Biochemist: What is the starting design, and how does it sit?

Structural biologist: It is a nanobody against the cytoplasmic PAS domain of CitA from Geobacillus thermodenitrificans. All structures and binding effects here are computed, with no experimental test.

Biochemist: The target sequence is: GSPEEIGLLYQEKQAILEAIREGIVAINQEGTITMVNQTALKLLGYDNERNVLGTPILQLIPHSRLPEVIRTGQAEYDDEMVLGGETVIADRIPIKNKQGRVIGAVSTFRNK

The nanobody, numbered sequentially, is: EVQLVESGGGLVQAGGSLRLSCVASGITLSDDWLAWYRQPPGNERDWVATIYRDTKHYADSVKGRFTVSRDNAKNTLYLQMNSLEPEDTATYYCWDSRYRIWGQGTLVTVSS

Here is the predicted structure of the unmutated complex.
Amino acid sequence: GSPEEIGLLYQEKQAILEAIREGIVAINQEGTITMVNQTALKLLGYDNERNVLGTPILQLIPHSRLPEVIRTGQAEYDDEMVLGGETVIADRIPIKNKQGRVIGAVSTFRNK
Amino acid sequence: EVQLVESGGGLVQAGGSLRLSCVASGITLSDDWLAWYRQPPGNERDWVATIYRDTKHYADSVKGRFTVSRDNAKNTLYLQMNSLEPEDTATYYCWDSRYRIWGQGTLVTVSS
């Protein structure tokens, strides 16, 4: 797509992420954060995604299970955990390409 | 029965080197996400390094000075620490993502 089309897709993605009330964090195959919404930033204690994007998940969320989802390719649901001093419920979904290869993983965080 | 045991810590002068080992028993480390964390006196535990298959990540404060590696034949995770600084003083812990377990820690003291 054109640079203009890419810009519109980015704007749509950002709008969807901000409409979601749950915290969202995604990582790539290397365990590096590729996506974070405002709700997740608040839970982690950050004001700006620039302080979070590109950071290894295990640096920001010690004991995160997202790396394990990368390894196994198996989703996890309804896992109670502490994030940023708060108790949350996490779901974790592998991101797979068309060939079924795991290329990342995403976690959502909601209140009990 | 499942254990991670860190060793190799001690007192070293600034500029010196140490090699930490983390030996696993009751489990096989193989292709697990493995990490080193450290806890400076009176502070919270900080991430140091992660290794997963061919991918290695390091905290900015240790890049170029520390190297994480593993020897699957010995079921051991290593942290080679060069050019040590007093700020590296901490208890160092290894961590395995699959079993969600920590070692007991090994103390590194770097004197000026």

Structural biologist: Its CDR1 Trp33 lies against the target's Glu30, Gly31, Pro67 and Ile70, hydrogen-bonding to the Pro67 backbone. Its Asp31 forms a salt bridge with the target's helical Arg71. Framework residues Tyr37 and Trp47, with CDR3 Trp95, cover the target's Leu58 and its surroundings.

Biochemist: What happens with histidine 57 to glutamine and arginine 100 to proline?

Structural biologist: The predicted effect is positive, making this the current lead. In CDR2, His57 rests on the target's Glu30 and Pro56; glutamine's amide adds hydrogen bonds to the Glu30 backbone and Thr32. In CDR3, proline removes a positive charge beside the target's Arg65 and only grazes His63. Either mutation could be responsible.

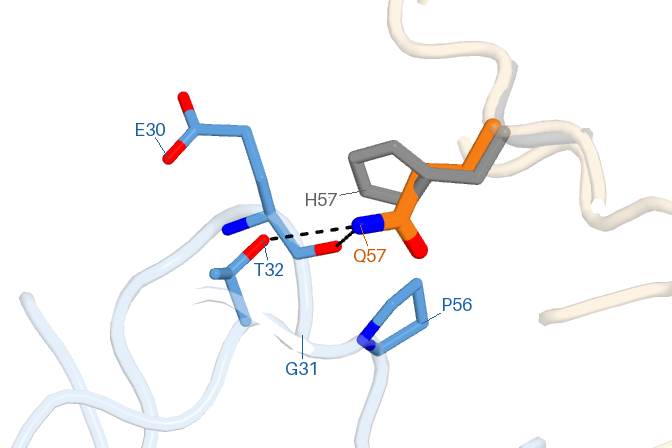
Histidine 57 to glutamine near the target's Glu30, Thr32 and Pro56, with the old side chain gray, the new orange and the target blue. Here and below, any dashes link polar atoms that lie close in one sampled model; the text goes by what most predictions agree on, which may be fewer bonds.

Biochemist: And aspartate 54 to threonine, threonine 55 to isoleucine and serine 97 to asparagine?

Structural biologist: Another predicted gain, and all three carry forward. CDR3 Ser97 hydrogen-bonds to the target's Glu68, whereas the longer asparagine bonds to the backbone of Pro62 and Ser64 and meets Leu58 and Pro67, plausibly anchoring that loop. In CDR2, position 55 still touches the target's Glu30, and 54 makes no lasting contact.

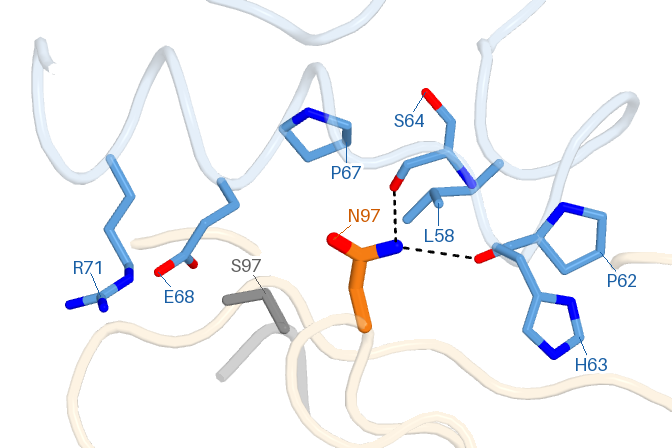
Serine 97 to asparagine near the target's Pro62, Ser64 and Glu68.

Biochemist: Tryptophan 33 to phenylalanine, tyrosine 52 to histidine and glutamine 57 to histidine?

Structural biologist: It is far less likely to bind, by the model, and has no reliable placement. Phenylalanine lacks tryptophan's hydrogen-bond donor, CDR2 Tyr52 no longer offers its ring to the target's Arg71, and Gln57's amide is gone. Their shares are unclear.

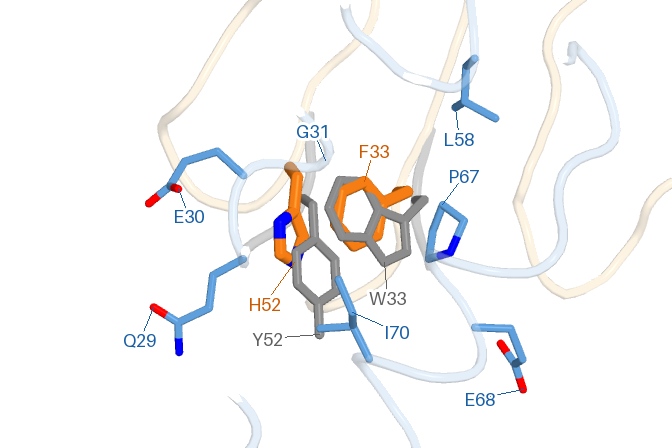
Tryptophan 33 to phenylalanine and tyrosine 52 to histidine near the target's Glu30, Pro67 and Ile70.

Biochemist: Tryptophan 33 to tyrosine, tyrosine 52 to glutamate and proline 100 to tyrosine?

Structural biologist: A large predicted loss, with no trustworthy pose. Glutamate could in principle pair with the target's Arg71, but the variant gives up both Tyr52's ring and Trp33's broad indole.

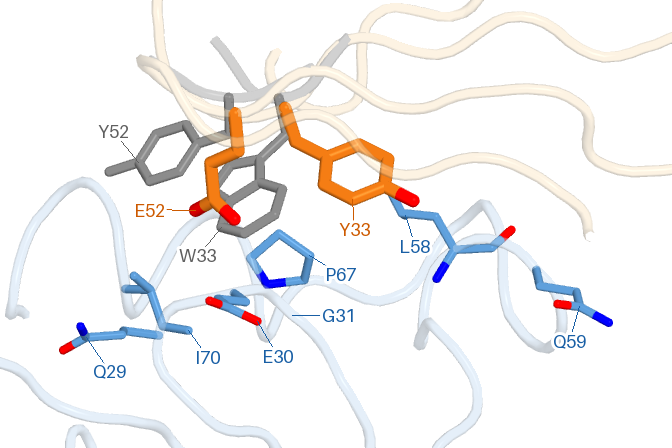
Tryptophan 33 to tyrosine and tyrosine 52 to glutamate on the earlier pose, near the target's Glu30 and Pro67.

Biochemist: What about aspartate 32 to lysine, asparagine 97 to arginine and proline 100 to isoleucine?

Structural biologist: This is predicted to bind much worse, and its position is unresolved. Arginine may be too long for Asn97's backbone bonds, while CDR1 Lys32 puts positive charge where aspartate brushes the target's Arg71.

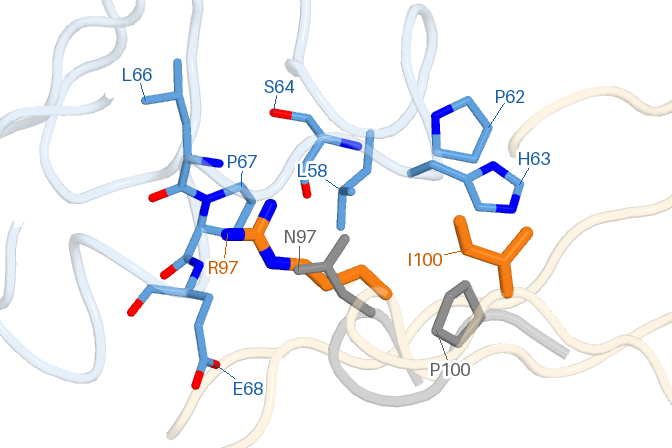
Asparagine 97 to arginine and proline 100 to isoleucine on the earlier pose, near the target's Pro62, His63 and Ser64.

Biochemist: Aspartate 32 to proline, tryptophan 33 to arginine and arginine 98 to lysine?

Structural biologist: It is expected to be a far weaker binder, with no convincing complex. Arginine probably cannot reproduce Trp33's flat packing, and proline may distort CDR1. CDR3 Arg98, which touches the target's Glu68, keeps its charge as lysine.

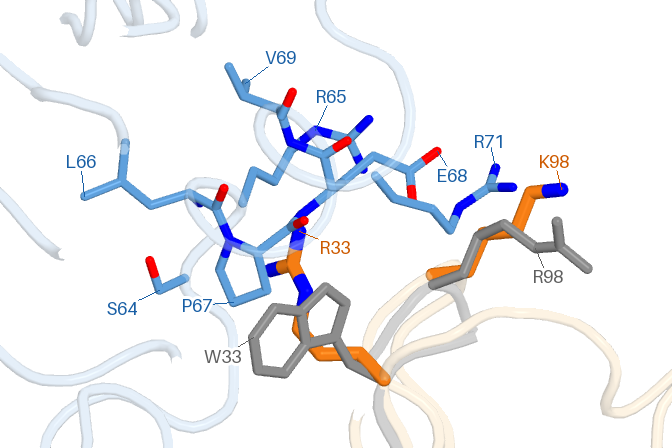
Tryptophan 33 to arginine and arginine 98 to lysine on the earlier pose, near the target's Pro67, Glu68 and Arg71.

Biochemist: Aspartate 31 to tyrosine, aspartate 32 to tyrosine and tyrosine 52 to tryptophan?

Structural biologist: The predicted effect is strongly negative, and docking is uncertain. All three positions border the target's Arg71, so trading two acids and a salt bridge for bulk may leave it crowded and uncompensated.

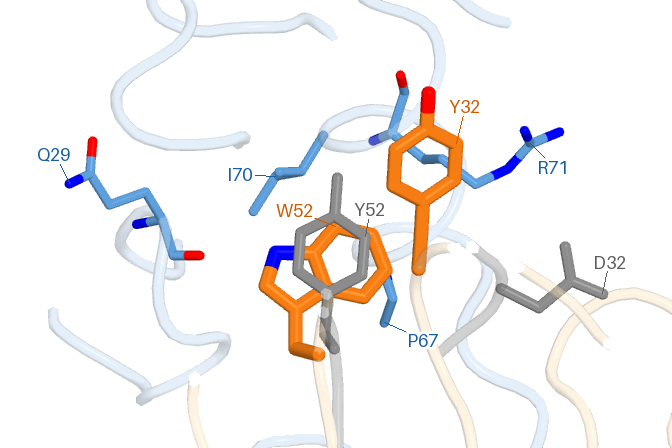
Tyrosine 52 to tryptophan and aspartate 32 to tyrosine on the earlier pose, near the target's Ile70 and Arg71.

Biochemist: Tryptophan 33 to tyrosine, threonine 50 to methionine and proline 100 to tyrosine?

Structural biologist: Binding is predicted to be much worse, without a dependable pose. CDR2 Thr50 only skims the target's Leu58, and methionine may not fit there. Trp33's loss is also suspect, this time with Tyr52 intact.

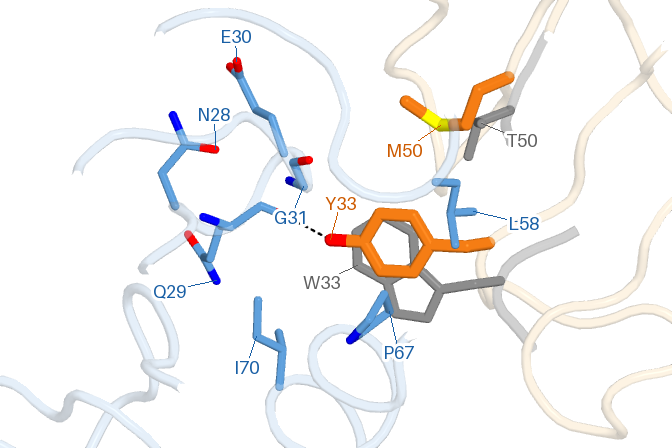
Tryptophan 33 to tyrosine and threonine 50 to methionine near the target's Gly31, Leu58 and Pro67.

Biochemist: Arginine 53 to tyrosine and isoleucine 55 to valine, both in CDR2?

Structural biologist: A large predicted loss. Valine still touches the target's Glu30, and tyrosine loses only a glancing contact with Arg71, which hardly explains it. However, the binder's Asp31 and Tyr52 stop packing against Arg71, and Asn97 loses its bond to the target's Pro62, suggesting a wider shift.

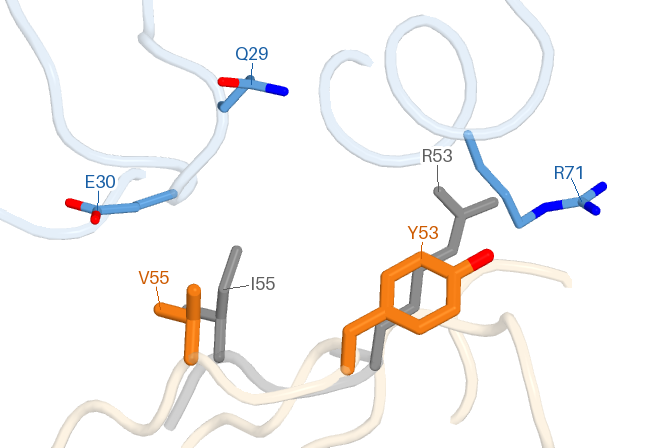
Isoleucine 55 to valine and arginine 53 to tyrosine near the target's Glu30 and Arg71.

Biochemist: Threonine 28 to aspartate, leucine 29 to isoleucine and proline 100 to arginine?

Structural biologist: This is expected to be a stronger binder and becomes the current lead. Proline rests on the target's His63; the restored arginine bonds to that residue's backbone and lies along Arg65, despite the like charges of Arg65 and Arg92. The two CDR1 positions make no persistent contact but could contribute indirectly.

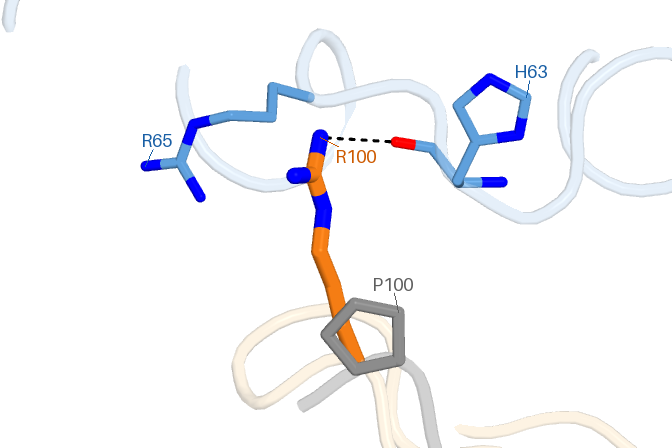
Proline 100 to arginine near the target's His63 and Arg65.

Biochemist: Aspartate 31 to glutamate and asparagine 97 to phenylalanine?

Structural biologist: The predicted effect is negative. Glutamate keeps the charge but loses the salt bridge to the target's Arg71. Phenylalanine reaches the target's Leu58 but cannot make asparagine's backbone bonds, and Trp33 slips off the target's Glu30, Gly31 and Leu58.

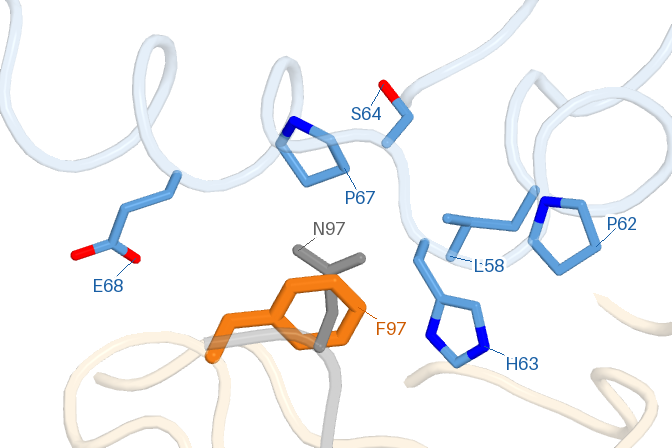
Asparagine 97 to phenylalanine near the target's Leu58, Pro62 and Ser64.

Biochemist: Isoleucine 55 to arginine, glutamine 57 to histidine and asparagine 97 to methionine?

Structural biologist: The model makes this much less likely to bind and cannot place it confidently. Both amides that bond to the target's backbone disappear, which may outweigh any attraction between Arg55 and the target's Glu30.

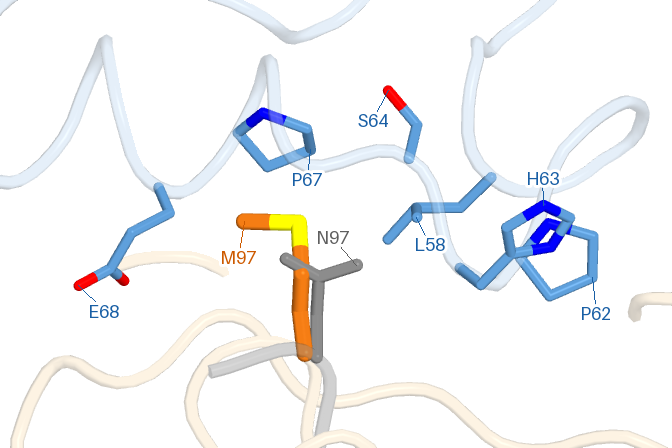
Asparagine 97 to methionine on the earlier pose, near the target's Pro62, Ser64 and Pro67.

Biochemist: Tryptophan 33 to glutamate, tryptophan 95 to valine and asparagine 97 to alanine?

Structural biologist: A steep predicted loss, with no settled pose. Trp95 covers the target's Pro62 and His63 and bonds to the Pro62 backbone. Together, the mutations remove much packing surface and three side chains that hydrogen-bond to the target's backbone.

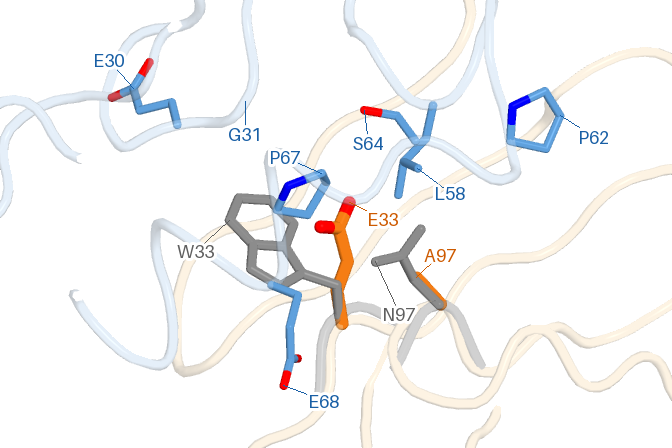
Tryptophan 33 to glutamate and asparagine 97 to alanine on the earlier pose, near the target's Glu30, Pro62 and Pro67.

Biochemist: Aspartate 32 to lysine and arginine 100 to phenylalanine?

Structural biologist: This is predicted to bind far worse. Lysine presses against the target's Arg71, a likely repulsion, and the binder's Asp31 and Arg98 lose their packing there. Phenylalanine touches the target's His63 and Arg65 without arginine's hydrogen bond.

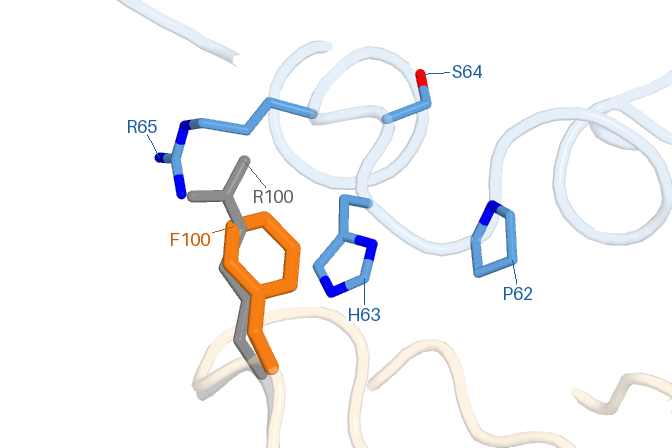
Arginine 100 to phenylalanine near the target's His63 and Arg65.

Biochemist: Isoleucine 55 to leucine and arginine 100 to tryptophan?

Structural biologist: Predicted binding is essentially unchanged, so the current lead stays. Leucine keeps the contact with the target's Glu30. Tryptophan sheds both the hydrogen bond and the charge conflict while covering the target's His63 and Arg65. That tolerance hints that Lys32 is the bigger problem in the previous step.

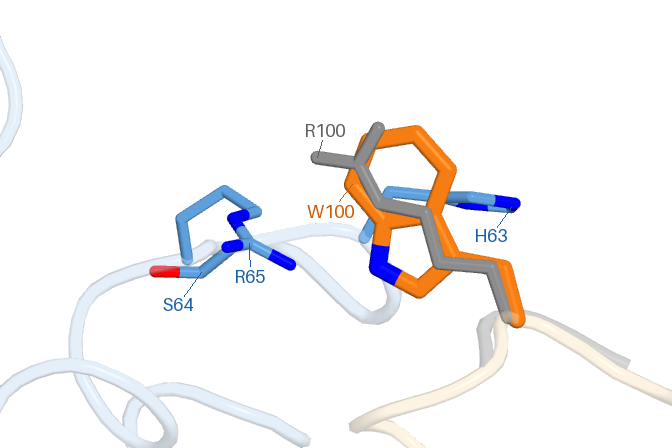
Arginine 100 to tryptophan near the target's His63 and Arg65.

Biochemist: Tyrosine 52 to glycine, arginine 98 to serine and arginine 100 to lysine?

Structural biologist: It is expected to be a much weaker binder, with no credible placement. Glycine and serine are probably too small to replace the packing of Tyr52 and Arg98 around the target's Arg71 and Glu68.

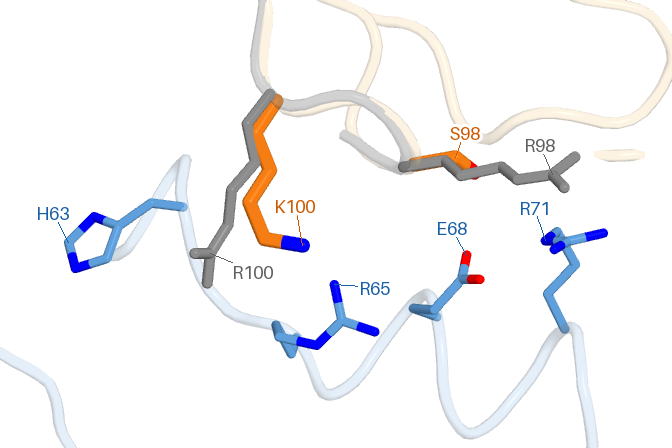
Arginine 100 to lysine and arginine 98 to serine on the earlier pose, near the target's His63, Glu68 and Arg71.

Biochemist: Tyrosine 52 to phenylalanine, isoleucine 55 to proline and arginine 98 to lysine?

Structural biologist: A predicted loss. All three keep their partners among the target's Arg71, Glu30 and Glu68. Trp33 loses the target's Leu58 and Arg53 gains a bond to the Arg71 backbone, but the contacts give no clear explanation.

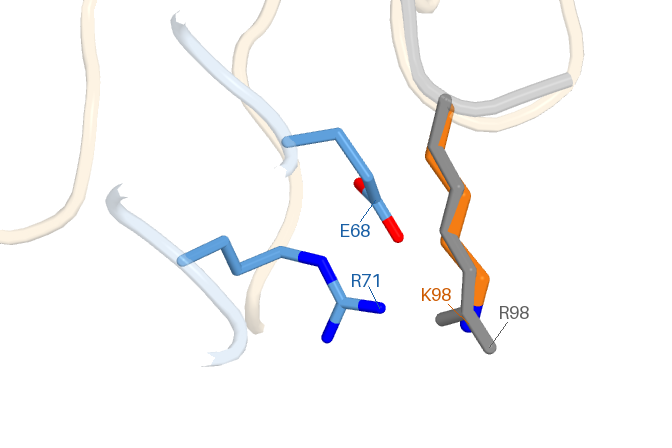
Arginine 98 to lysine near the target's Glu68 and Arg71.

Biochemist: Which design comes out best?

Structural biologist: The lead carrying Asp28, Ile29, Thr54, Ile55, Gln57 and Asn97, with Arg100 restored. It is predicted to bind far better than the start, with a confidently modeled interface: EVQLVESGGGLVQAGGSLRLSCVASGIDISDDWLAWYRQPPGNERDWVATIYRTIKQYADSVKGRFTVSRDNAKNTLYLQMNSLEPEDTATYYCWDNRYRIWGQGTLVTVSS

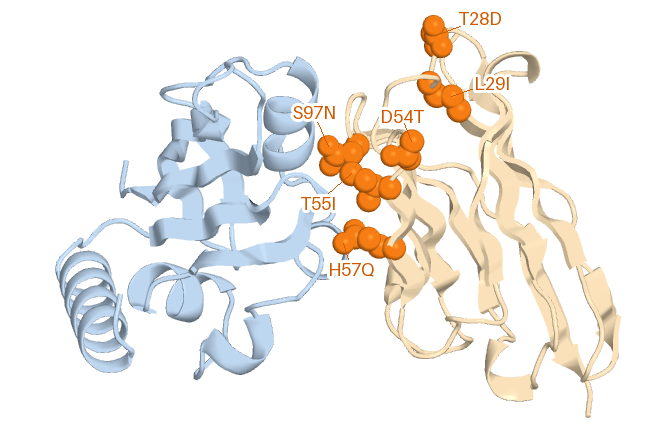
The final complex, with the target pale blue, the binder pale orange and side chains differing from the start as orange spheres.

Biochemist: So what does this target want?

Structural biologist: The predictions favor broad aromatic packing: the binder's Trp33 against the target's Pro67 and Ile70, and Tyr37, Trp47 and Trp95 across its Pro56 to His63 stretch. They favor amides at binder positions 57 and 97 that bond to the target's backbone, and Asp31, Tyr52 and Arg98 around its Arg71. Position 55 accepts isoleucine or leucine, and 100 arginine or tryptophan.

They disfavor replacing Trp33 or Asn97, placing lysine at 32, and stripping the acid or packing partners from the target's Arg71. Because the mutations come in groups, each single-position preference remains an inference.